A minibinder against a Staphylococcus S24 family peptidase

The most distinctive residue of this site was a leucine at the very end of the target chain, which offered both a hydrophobic side chain and backbone atoms for hydrogen bonding. The target was an S24 family peptidase from Staphylococcus, possibly a single domain of it, and the binder was an 85-residue miniprotein. All structures and binding outcomes described here were predicted by computation, and none came from an assay.

Target sequence: DVYKRQVYGYVSAGTGKQLFDKPQFTVKVKGYIPPHDIALQVNGDSMAPMFQNGEIIFVEKTHDIKNGQVGVFIINGESYIKKVRVEDDRLTLISLNIEYKNLHFYQNEDMNLVGKVIL

Starting binder sequence: MTPLEQIAEKAEYILKKYDIEFFKKLDKVMNNDSLSEDEKLKKVVKLVEKFVEKYKDKDDEDYKNMKRLLRKFEFIEKQGLKDFN

Computed backbone of the complex, before any changes:
Amino acid sequence: DVYKRQVYGYVSAGTGKQLFDKPQFTVKVKGYIPPHDIALQVNGDSMAPMFQNGEIIFVEKTHDIKNGQVGVFIINGESYIKKVRVEDDRLTLISLNIEYKNLHFYQNEDMNLVGKVIL
Amino acid sequence: MTPLEQIAEKAEYILKKYDIEFFKKLDKVMNNDSLSEDEKLKKVVKLVEKFVEKYKDKDDEDYKNMKRLLRKFEFIEKQGLKDFN
């Protein structure tokens, strides 16, 4: 019913947040917990209403993300949750809250995929 | 798993304990291979809306989580299921 889970930091829905190699705190989570590699807490509203501020999300670490998936990305040392659009010459990171601008990344730009978010 | 299946799995987990009759209905929709993913999503939204109305006087965590899941189903329906993977 209620399960403890270690959270590895926050993921930004607005401004970036630091993601850590080690668990930072423990939360109680009620409900279904899918198989996952790390748990993160959403900070901000850039993915609302799909992901709410304070929501615990579960991430599968991967180096491969597909068009239309939601991922966690490290950009300039800070973590972000975004939906990805894969285009021929760029990767576009989409905030599901339309009040936020998309981000575009071309080959060899400083952006690292952490993993895909399990919906 | 498709986006619909991922979210529905969370809803099924709650419903199995909260109201077995809603769980059975959701499970039947999700396992009906005659339905497209869009048809399943429409049926799931209506089913979860009925659940939320039936239990509207509740404020426990499972009920709140079902309301959050309903918002996710509704958002995907509005955006278009094909826009998610």
């Amino acid at each position: 019913d209620v399960y403890k889970r270690q959270v590895y930091g926050y993921v930004s829905a607005g401004t970036g947040k630091q993601l850590f190699d080690k668990p930072q705190f423990t939360v109680k989570v009620k409900g279904y917990i899918p198989p996952h590699d790390i748990a993160l807490q959403v900070n901000g509203d850039s993915m609302a209403p799909m992901f709410q501020n304070g929501e615990i999300i579960f991430v599968e670490k991967t180096h491969d993300i597909k068009n239309g998936q939601v991922g966690v990305f490290i950009i300039n040392g800070e973590s972000y949750i975004k939906k990805v659009r894969v285009e021929d010459d760029r990767l576009t990171l989409i905030s599901l809250n339309i009040e936020y601008k998309n981000l575009h990344f071309y080959q060899n730009e400083d952006m690292n995929l952490v993993g895909k978010v399990i919906l | 798993m498709t986006p619909l299946e991922q979210i529905a799995e969370k809803a099924e987990y709650i419903l199995k304990k909260y109201d077995i009759e809603f769980f059975k209905k959701l499970d039947k929709v999700m396992n009906n291979d005659s339905l497209s993913e869009d048809e399943k999503l429409k049926k799931v939204v209506k089913l979860v809306e009925k659940f939320v109305e039936k239990y509207k006087d509740k404020d426990d965590e499972d009920y709140k989580n079902m309301k959050r899941l309903l918002r996710k189903f509704e958002f995907i329906e509005k955006q278009g299921l094909k826009d998610f993977n």

In the starting model, binder helix 1 ran past that terminal leucine, Leu119, and past the target's Gly31, Tyr32 and Asp1. Helix 4 met target Lys30, Glu55 and a nonpolar patch formed by Pro49, Met50 and Leu96. The binder's C-terminal loop reached target Lys83, Leu96 and Asn67 to Gln69. Each round made one replacement in the template, meaning the best design up to that point, and was compared with it.

Round 1. Pro3Asn changed a residue near the start of binder helix 1, where the proline ring rested against target Leu119. The variant ranked far lower and was dropped. It could not be placed reliably on the target, so its contacts were unknown. Proline suits the first turn of a helix, and its rigid ring may have shaped this end of the binder in a way asparagine could not.

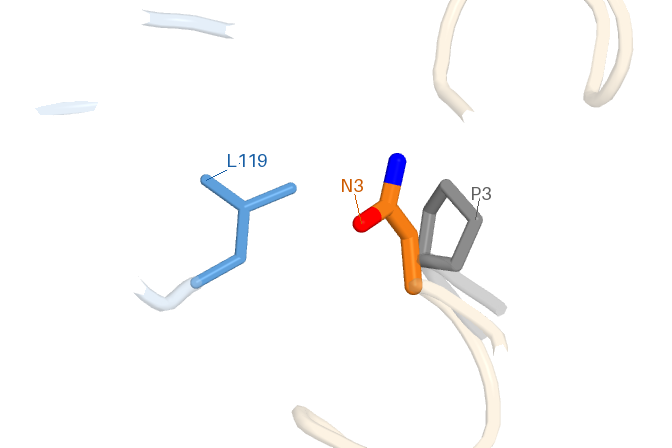
Pro3Asn beside target Leu119, with the old side chain in gray, the new one in orange and the target's residues in blue. Dashes in these pictures mark polar contacts in a single prediction; the text counts only contacts that most of the models share.

Round 2. Asp83Asn removed a negative charge from the binder's C-terminal loop, at a residue whose backbone was hydrogen-bonded to target Lys83. Predicted affinity was essentially unchanged, and the template kept its aspartate. Asparagine made the same bond. Because the contact ran through the main chain, the charge of the side chain probably mattered little.

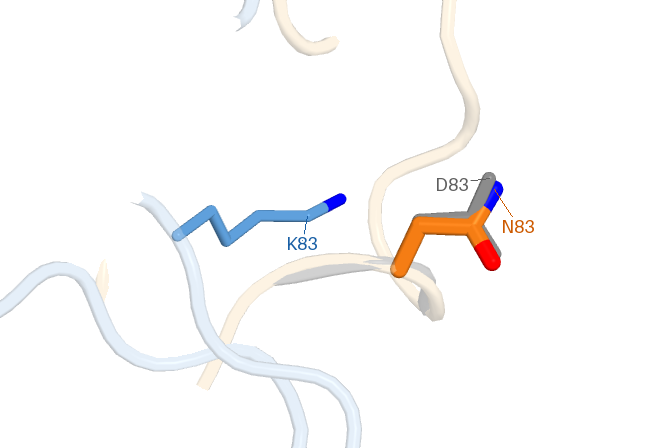
Asp83Asn with target Lys83.

Round 3. Phe84Trp enlarged the next residue in that loop, whose ring lay against target Lys83 and Leu96. This design ranked higher and became the template. Tryptophan kept both neighbors and also reached target Met50, Val70 and Leu119, while binder Gln79 gained a hydrogen bond to target Lys83. The larger indole ring appeared to fill a mostly hydrophobic space that phenylalanine had only partly occupied.

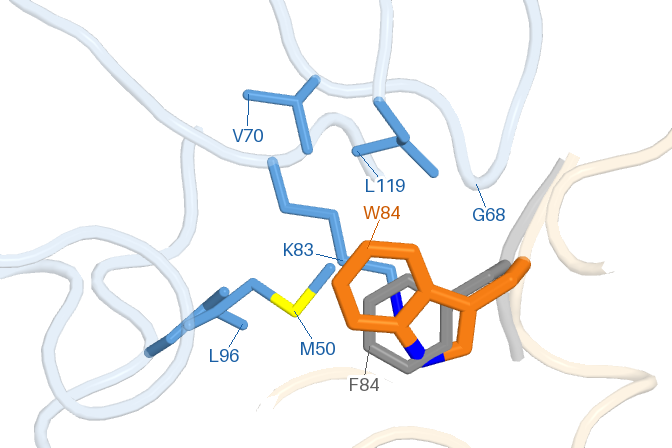
Phe84Trp among target Met50, Gly68, Val70, Lys83, Leu96 and Leu119.

Round 4. Lys72Pro altered a helix 4 lysine that lay along target Met50, hydrogen-bonded to its backbone and formed a salt bridge with target Glu55. Predicted affinity decreased sharply, and the lysine stayed. No dependable arrangement of the complex emerged. Proline has neither the reach nor the charge for those interactions, and it may also have distorted the helix.

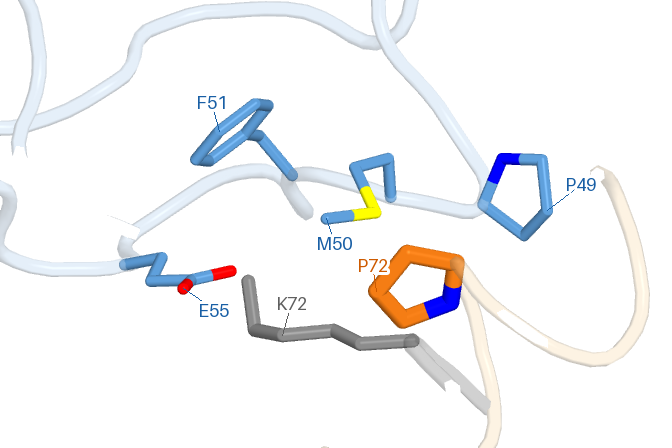
Lys72Pro, laid onto the template's pose, with target Pro49, Met50, Phe51 and Glu55.

Round 5. Arg68Leu changed the residue one turn earlier in helix 4, which also touched target Glu55 and formed a salt bridge with it. The variant ranked about level with the template and was not adopted. Leucine made no lasting contact with the target. The arginine's salt bridge therefore seemed dispensable, perhaps because binder Lys72 was available to pair with the same glutamate.

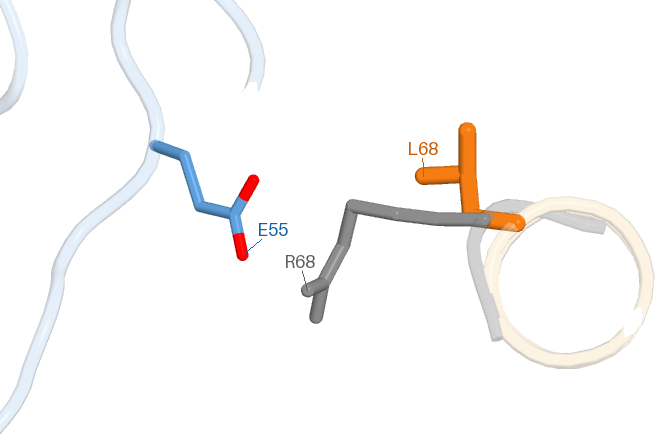
Arg68Leu with target Glu55.

Round 6. Lys10Ile replaced a helix 1 lysine that touched target Tyr32 and Leu119 and donated a hydrogen bond to the Leu119 backbone. A large decrease in predicted affinity ruled it out. Isoleucine touched only Tyr32. Binder Gln6 also stopped resting against Leu119, and binder Asp62 lost its contact and salt bridge with target Lys30. The long, amine-tipped lysine had probably tethered the end of the target chain, which a short hydrocarbon could not do.

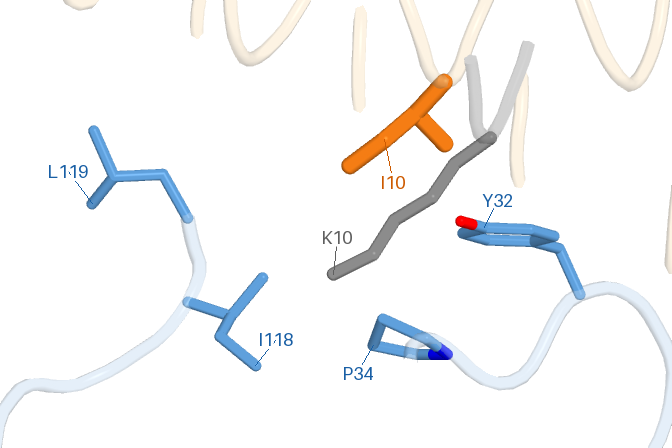
Lys10Ile with target Tyr32, Pro34, Ile118 and Leu119.

Round 7. Ile76Trp put a large aromatic ring in helix 4, where the isoleucine sat against target Met50. The design ranked much lower and was set aside. Its position on the target was too uncertain for contacts to be assigned. A plausible explanation was that the space beside Met50 could not hold so bulky a side chain.

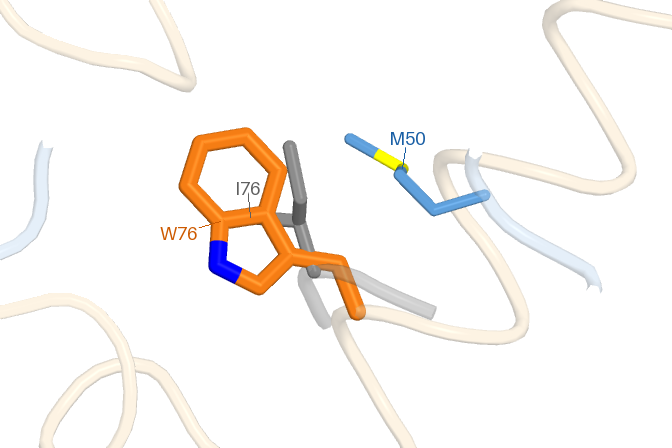
Ile76Trp with target Met50.

Round 8. Phe75Leu exchanged the helix 4 ring that covered target Pro49, Met50 and Leu96 for a smaller hydrophobic group. Predicted affinity decreased steeply, so phenylalanine was retained. Leucine reached Pro49 and Met50 but not Leu96. Elsewhere, binder Asp62 lost contact with target Lys30, binder Arg68 its salt bridge to target Glu55, and binder Lys72 its hydrogen bond to target Met50. The full ring was probably needed to span the patch and seat the helix.

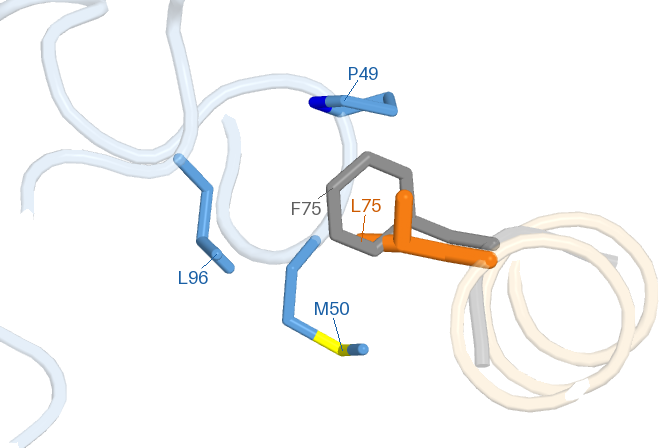
Phe75Leu with target Pro49, Met50 and Leu96.

Round 9. Phe75Ser placed a small polar residue at the same position, again removing the ring from target Pro49, Met50 and Leu96. It ranked far below the template and was discarded. Serine touched only Met50. Binder Gln79 lost its hydrogen bond to target Lys83, and binder Asn85 came away from target Gly68, losing their backbone hydrogen bond. As with leucine, incomplete coverage of the patch seemed to unsettle other parts of the interface.

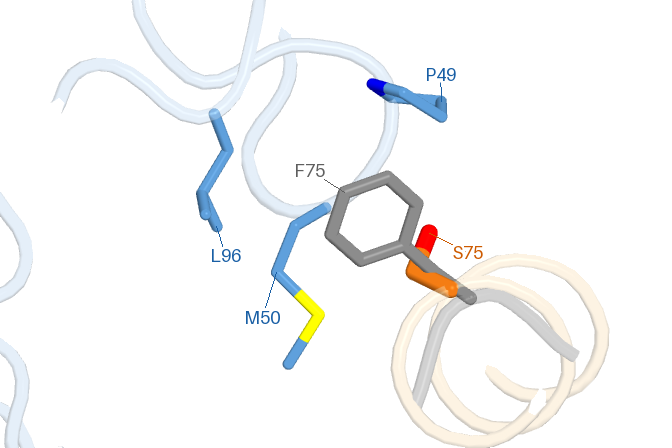
Phe75Ser with target Pro49, Met50 and Leu96.

Round 10. Lys72Met substituted an uncharged chain of similar length for the lysine that engaged target Met50 and Glu55. The result was a large decrease in predicted affinity, and the template stood. The modelling did not settle on a trustworthy complex. Since methionine fits helices well, the loss suggested that the lysine's charged amine was important, beyond any need to keep the helix intact.

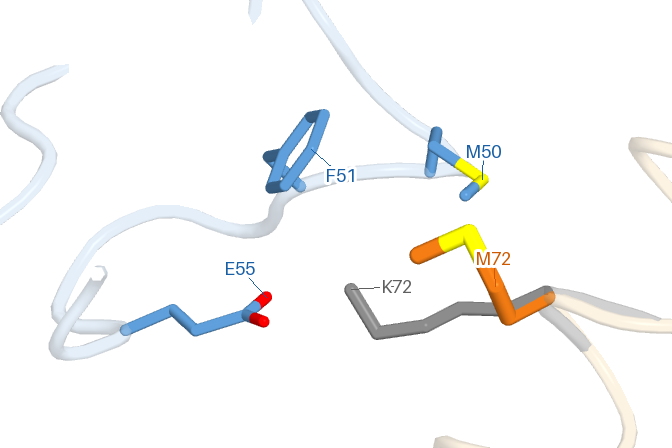
Lys72Met, laid onto the template's pose, with target Met50, Phe51 and Glu55.

Round 11. Lys17Tyr changed a helix 1 residue that, in this template, only grazed target Asp1. The variant ranked much lower and was not kept. Tyrosine found no consistent partner on the target. The hydrogen bond from binder Gln79 to target Lys83 disappeared, as did the contact and backbone bond between binder Asn85 and target Gly68. Removing a positive charge near the aspartate may have contributed, but so faint a contact did not explain the size of the loss.

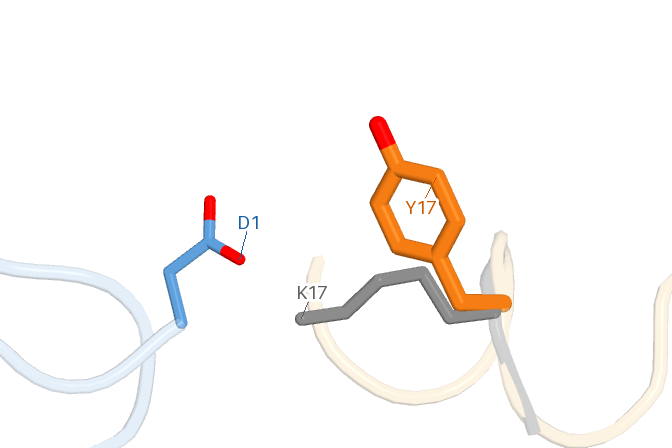
Lys17Tyr with target Asp1.

Round 12. Tyr13His put a smaller, more polar ring in helix 1, where the tyrosine lay over target Gly31 and Tyr32. Predicted affinity decreased greatly, and tyrosine remained. Histidine still touched Tyr32 but no longer Gly31, and binder Gln79 lost its bond to target Lys83. Glycine leaves the backbone open to a flat ring, and tyrosine probably covered that stretch more fully.

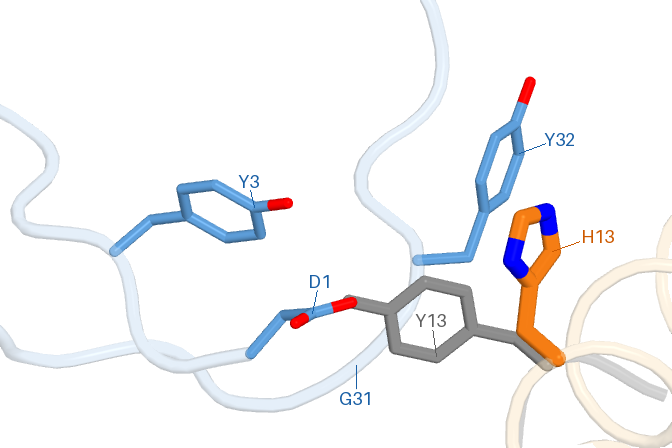
Tyr13His with target Asp1, Tyr3, Gly31 and Tyr32.

Round 13. Lys72Tyr tried an aromatic residue in place of the lysine that bonded to the target's Met50 backbone and Glu55. It ranked far lower and was rejected. Tyrosine touched target Met50, Phe51 and Glu55 and hydrogen-bonded to the glutamate. Binder Arg71 gained bonds to the target's Pro49 and Met50 backbone, and binder Lys10 reached target Pro34, while binder Ile7 left target Leu119. These new contacts apparently could not make up for the lysine's salt bridge and its own backbone bond, which pointed again to the charged amine.

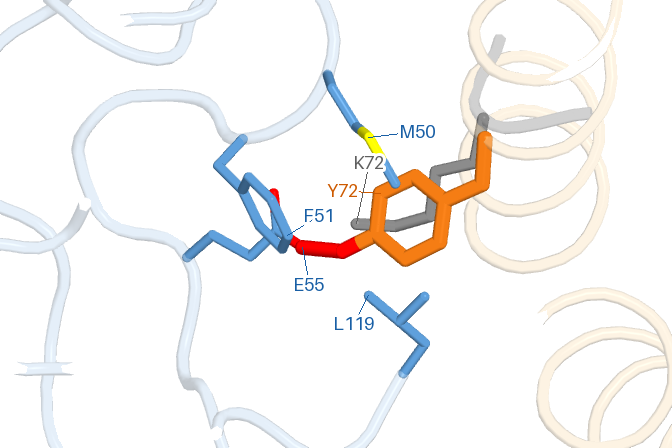
Lys72Tyr with target Met50, Phe51, Glu55 and Leu119.

Round 14. Tyr13Ser removed the helix 1 ring from target Gly31 and Tyr32 altogether. Predicted affinity decreased, and the replacement was not carried forward. Serine touched Tyr32 and hydrogen-bonded to its backbone, but lost Gly31. Binder Glu9 no longer hydrogen-bonded to target Tyr32, and binder Lys10 no longer lay against it. Both replacements at this position had uncovered the glycine, although serine's new bond may explain why it cost less than histidine.

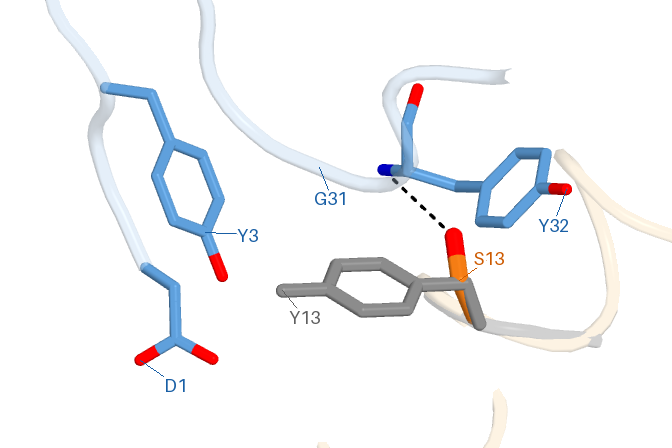
Tyr13Ser with target Asp1, Tyr3, Gly31 and Tyr32.

Round 15. Pro3Ser returned to the start of helix 1 and the proline beside target Leu119. The variant ranked lower, leaving the template as it was. Serine only brushed the leucine. Binder Arg68 lost its salt bridge to target Glu55, binder Gln79 its bond to target Lys83, and binder Asn85 its backbone bond to target Gly68. Such distant losses suggested that the proline influenced how the whole binder sat.

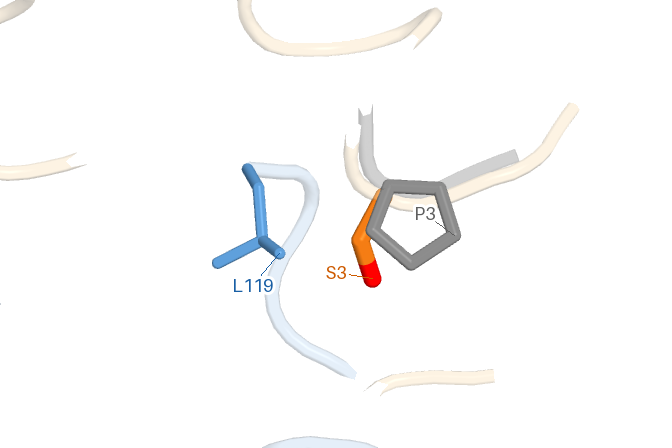
Pro3Ser with target Leu119.

Round 16. Lys10Tyr offered a ring in place of the helix 1 lysine that touched target Tyr32 and held the Leu119 backbone. Predicted affinity decreased, so lysine was kept. Tyrosine rested against target Tyr32 and Pro34 but did not engage Leu119, and binder Lys72 lost its hydrogen bond to target Met50. The Pro34 contact may have softened the loss relative to isoleucine, but neither substitute supplied the bond to the end of the target chain.

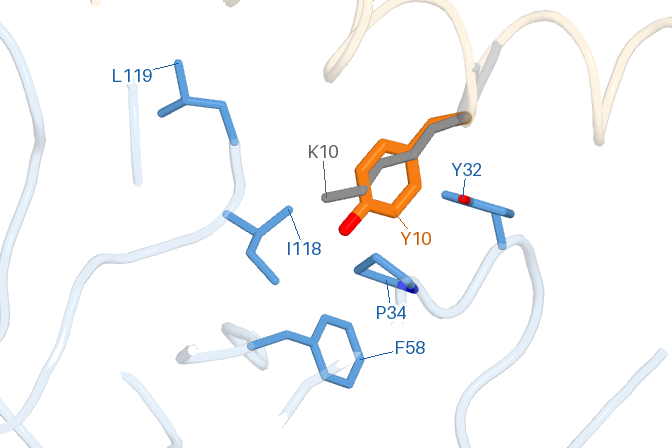
Lys10Tyr with target Tyr32, Pro34, Phe58, Ile118 and Leu119.

Round 17. Pro3Val exchanged the proline against target Leu119 for a hydrophobic residue of similar size. It ranked far lower and was dropped. Valine kept the leucine contact, yet binder Arg68, Gln79 and Asn85 lost the same bonds as with serine. Touching Leu119 was evidently not enough, and the proline's constrained backbone was the likelier asset. The contacts did not explain why serine had fared less badly than valine.

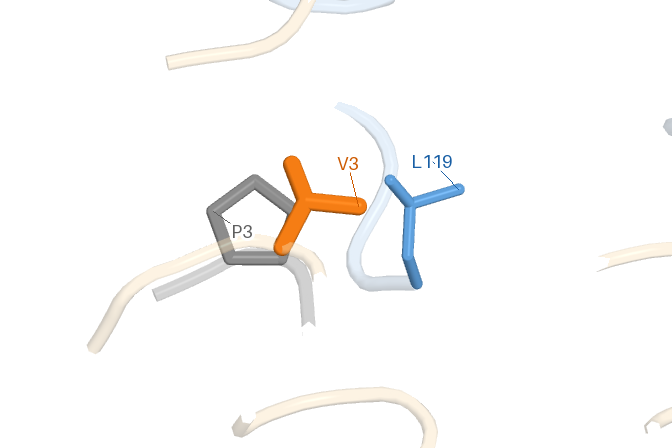
Pro3Val with target Leu119.

Round 18. Ile76Val trimmed one carbon from the helix 4 residue against target Met50. There was no appreciable change in predicted affinity, and the template kept isoleucine. Valine still touched Met50, although binder Pro3 no longer rested on target Leu119. Taken with the tryptophan result, this suggested that the position tolerated a compact hydrophobic residue but had little room to spare.

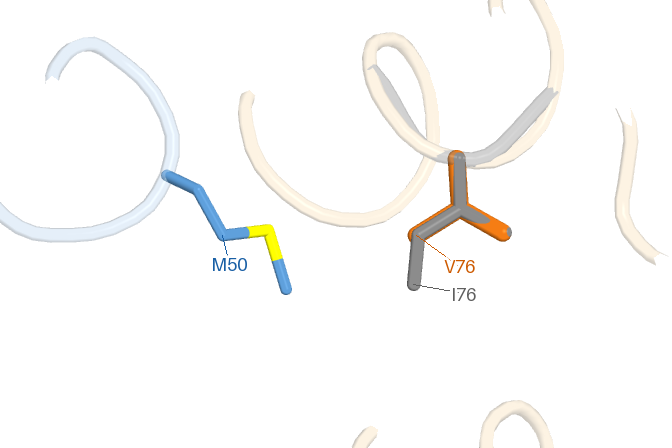
Ile76Val with target Met50.

Round 19. Glu9Ile replaced a helix 1 glutamate that both touched target Tyr32 and hydrogen-bonded to it. Predicted affinity increased, and the variant became the template. Isoleucine gave up the hydrogen bond but stayed against the tyrosine. A nonpolar side chain probably suited the aromatic ring better, and it avoided the cost of drawing a charged group partly out of water.

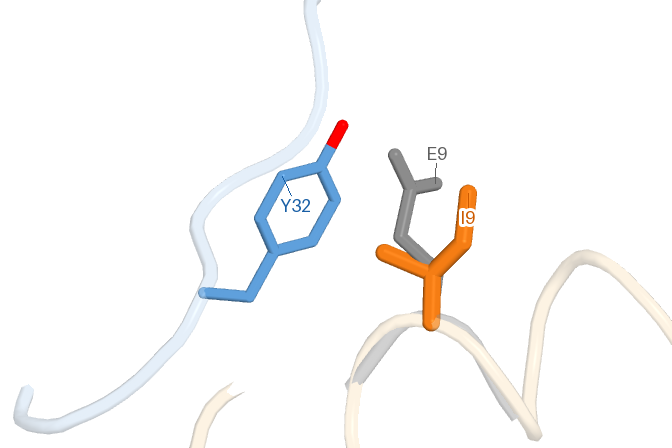
Glu9Ile with target Tyr32.

The best design carried Glu9Ile/Phe84Trp. It ranked far higher than the starting binder, and its interface was predicted with confidence.

Final binder sequence: MTPLEQIAIKAEYILKKYDIEFFKKLDKVMNNDSLSEDEKLKKVVKLVEKFVEKYKDKDDEDYKNMKRLLRKFEFIEKQGLKDWN

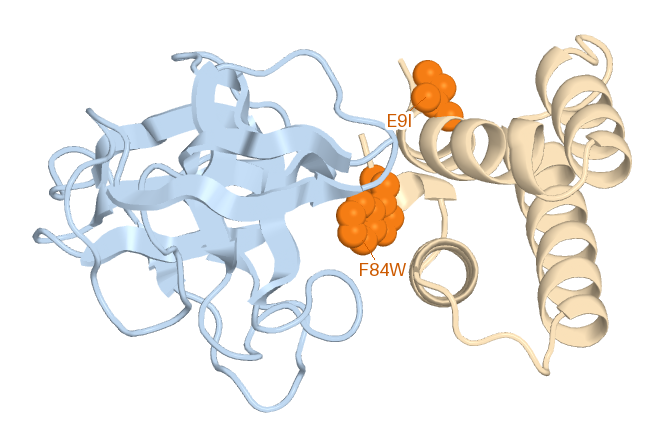
The whole final complex, with the target in pale blue, the binder in pale orange and the side chains that differ from the start as orange spheres.

Against this target, the predictions favored broad aromatic side chains on the hydrophobic surface around the target's Met50 and Leu96. Binder Phe75 spanned these residues and target Pro49, while binder Trp84 extended the coverage to target Val70 and Leu119. Binder position 76 was best kept compact, as isoleucine or valine. Along helix 1, the preferred residues were proline at position 3, isoleucine at 9 against target Tyr32, and tyrosine at 13 over target Gly31 and Tyr32.

The predictions also favored lysines that bonded to the target's backbone: binder Lys10 at target Leu119, and binder Lys72 at target Met50, with its salt bridge to target Glu55. Binder Lys17 near target Asp1 was preferred to tyrosine, for less clear reasons. By contrast, the charges of binder Arg68 and Asp83 could each be removed with little predicted effect. The changes to avoid were replacing Pro3 or any of those lysines, shrinking the rings at positions 13 and 75, and adding bulk at position 76.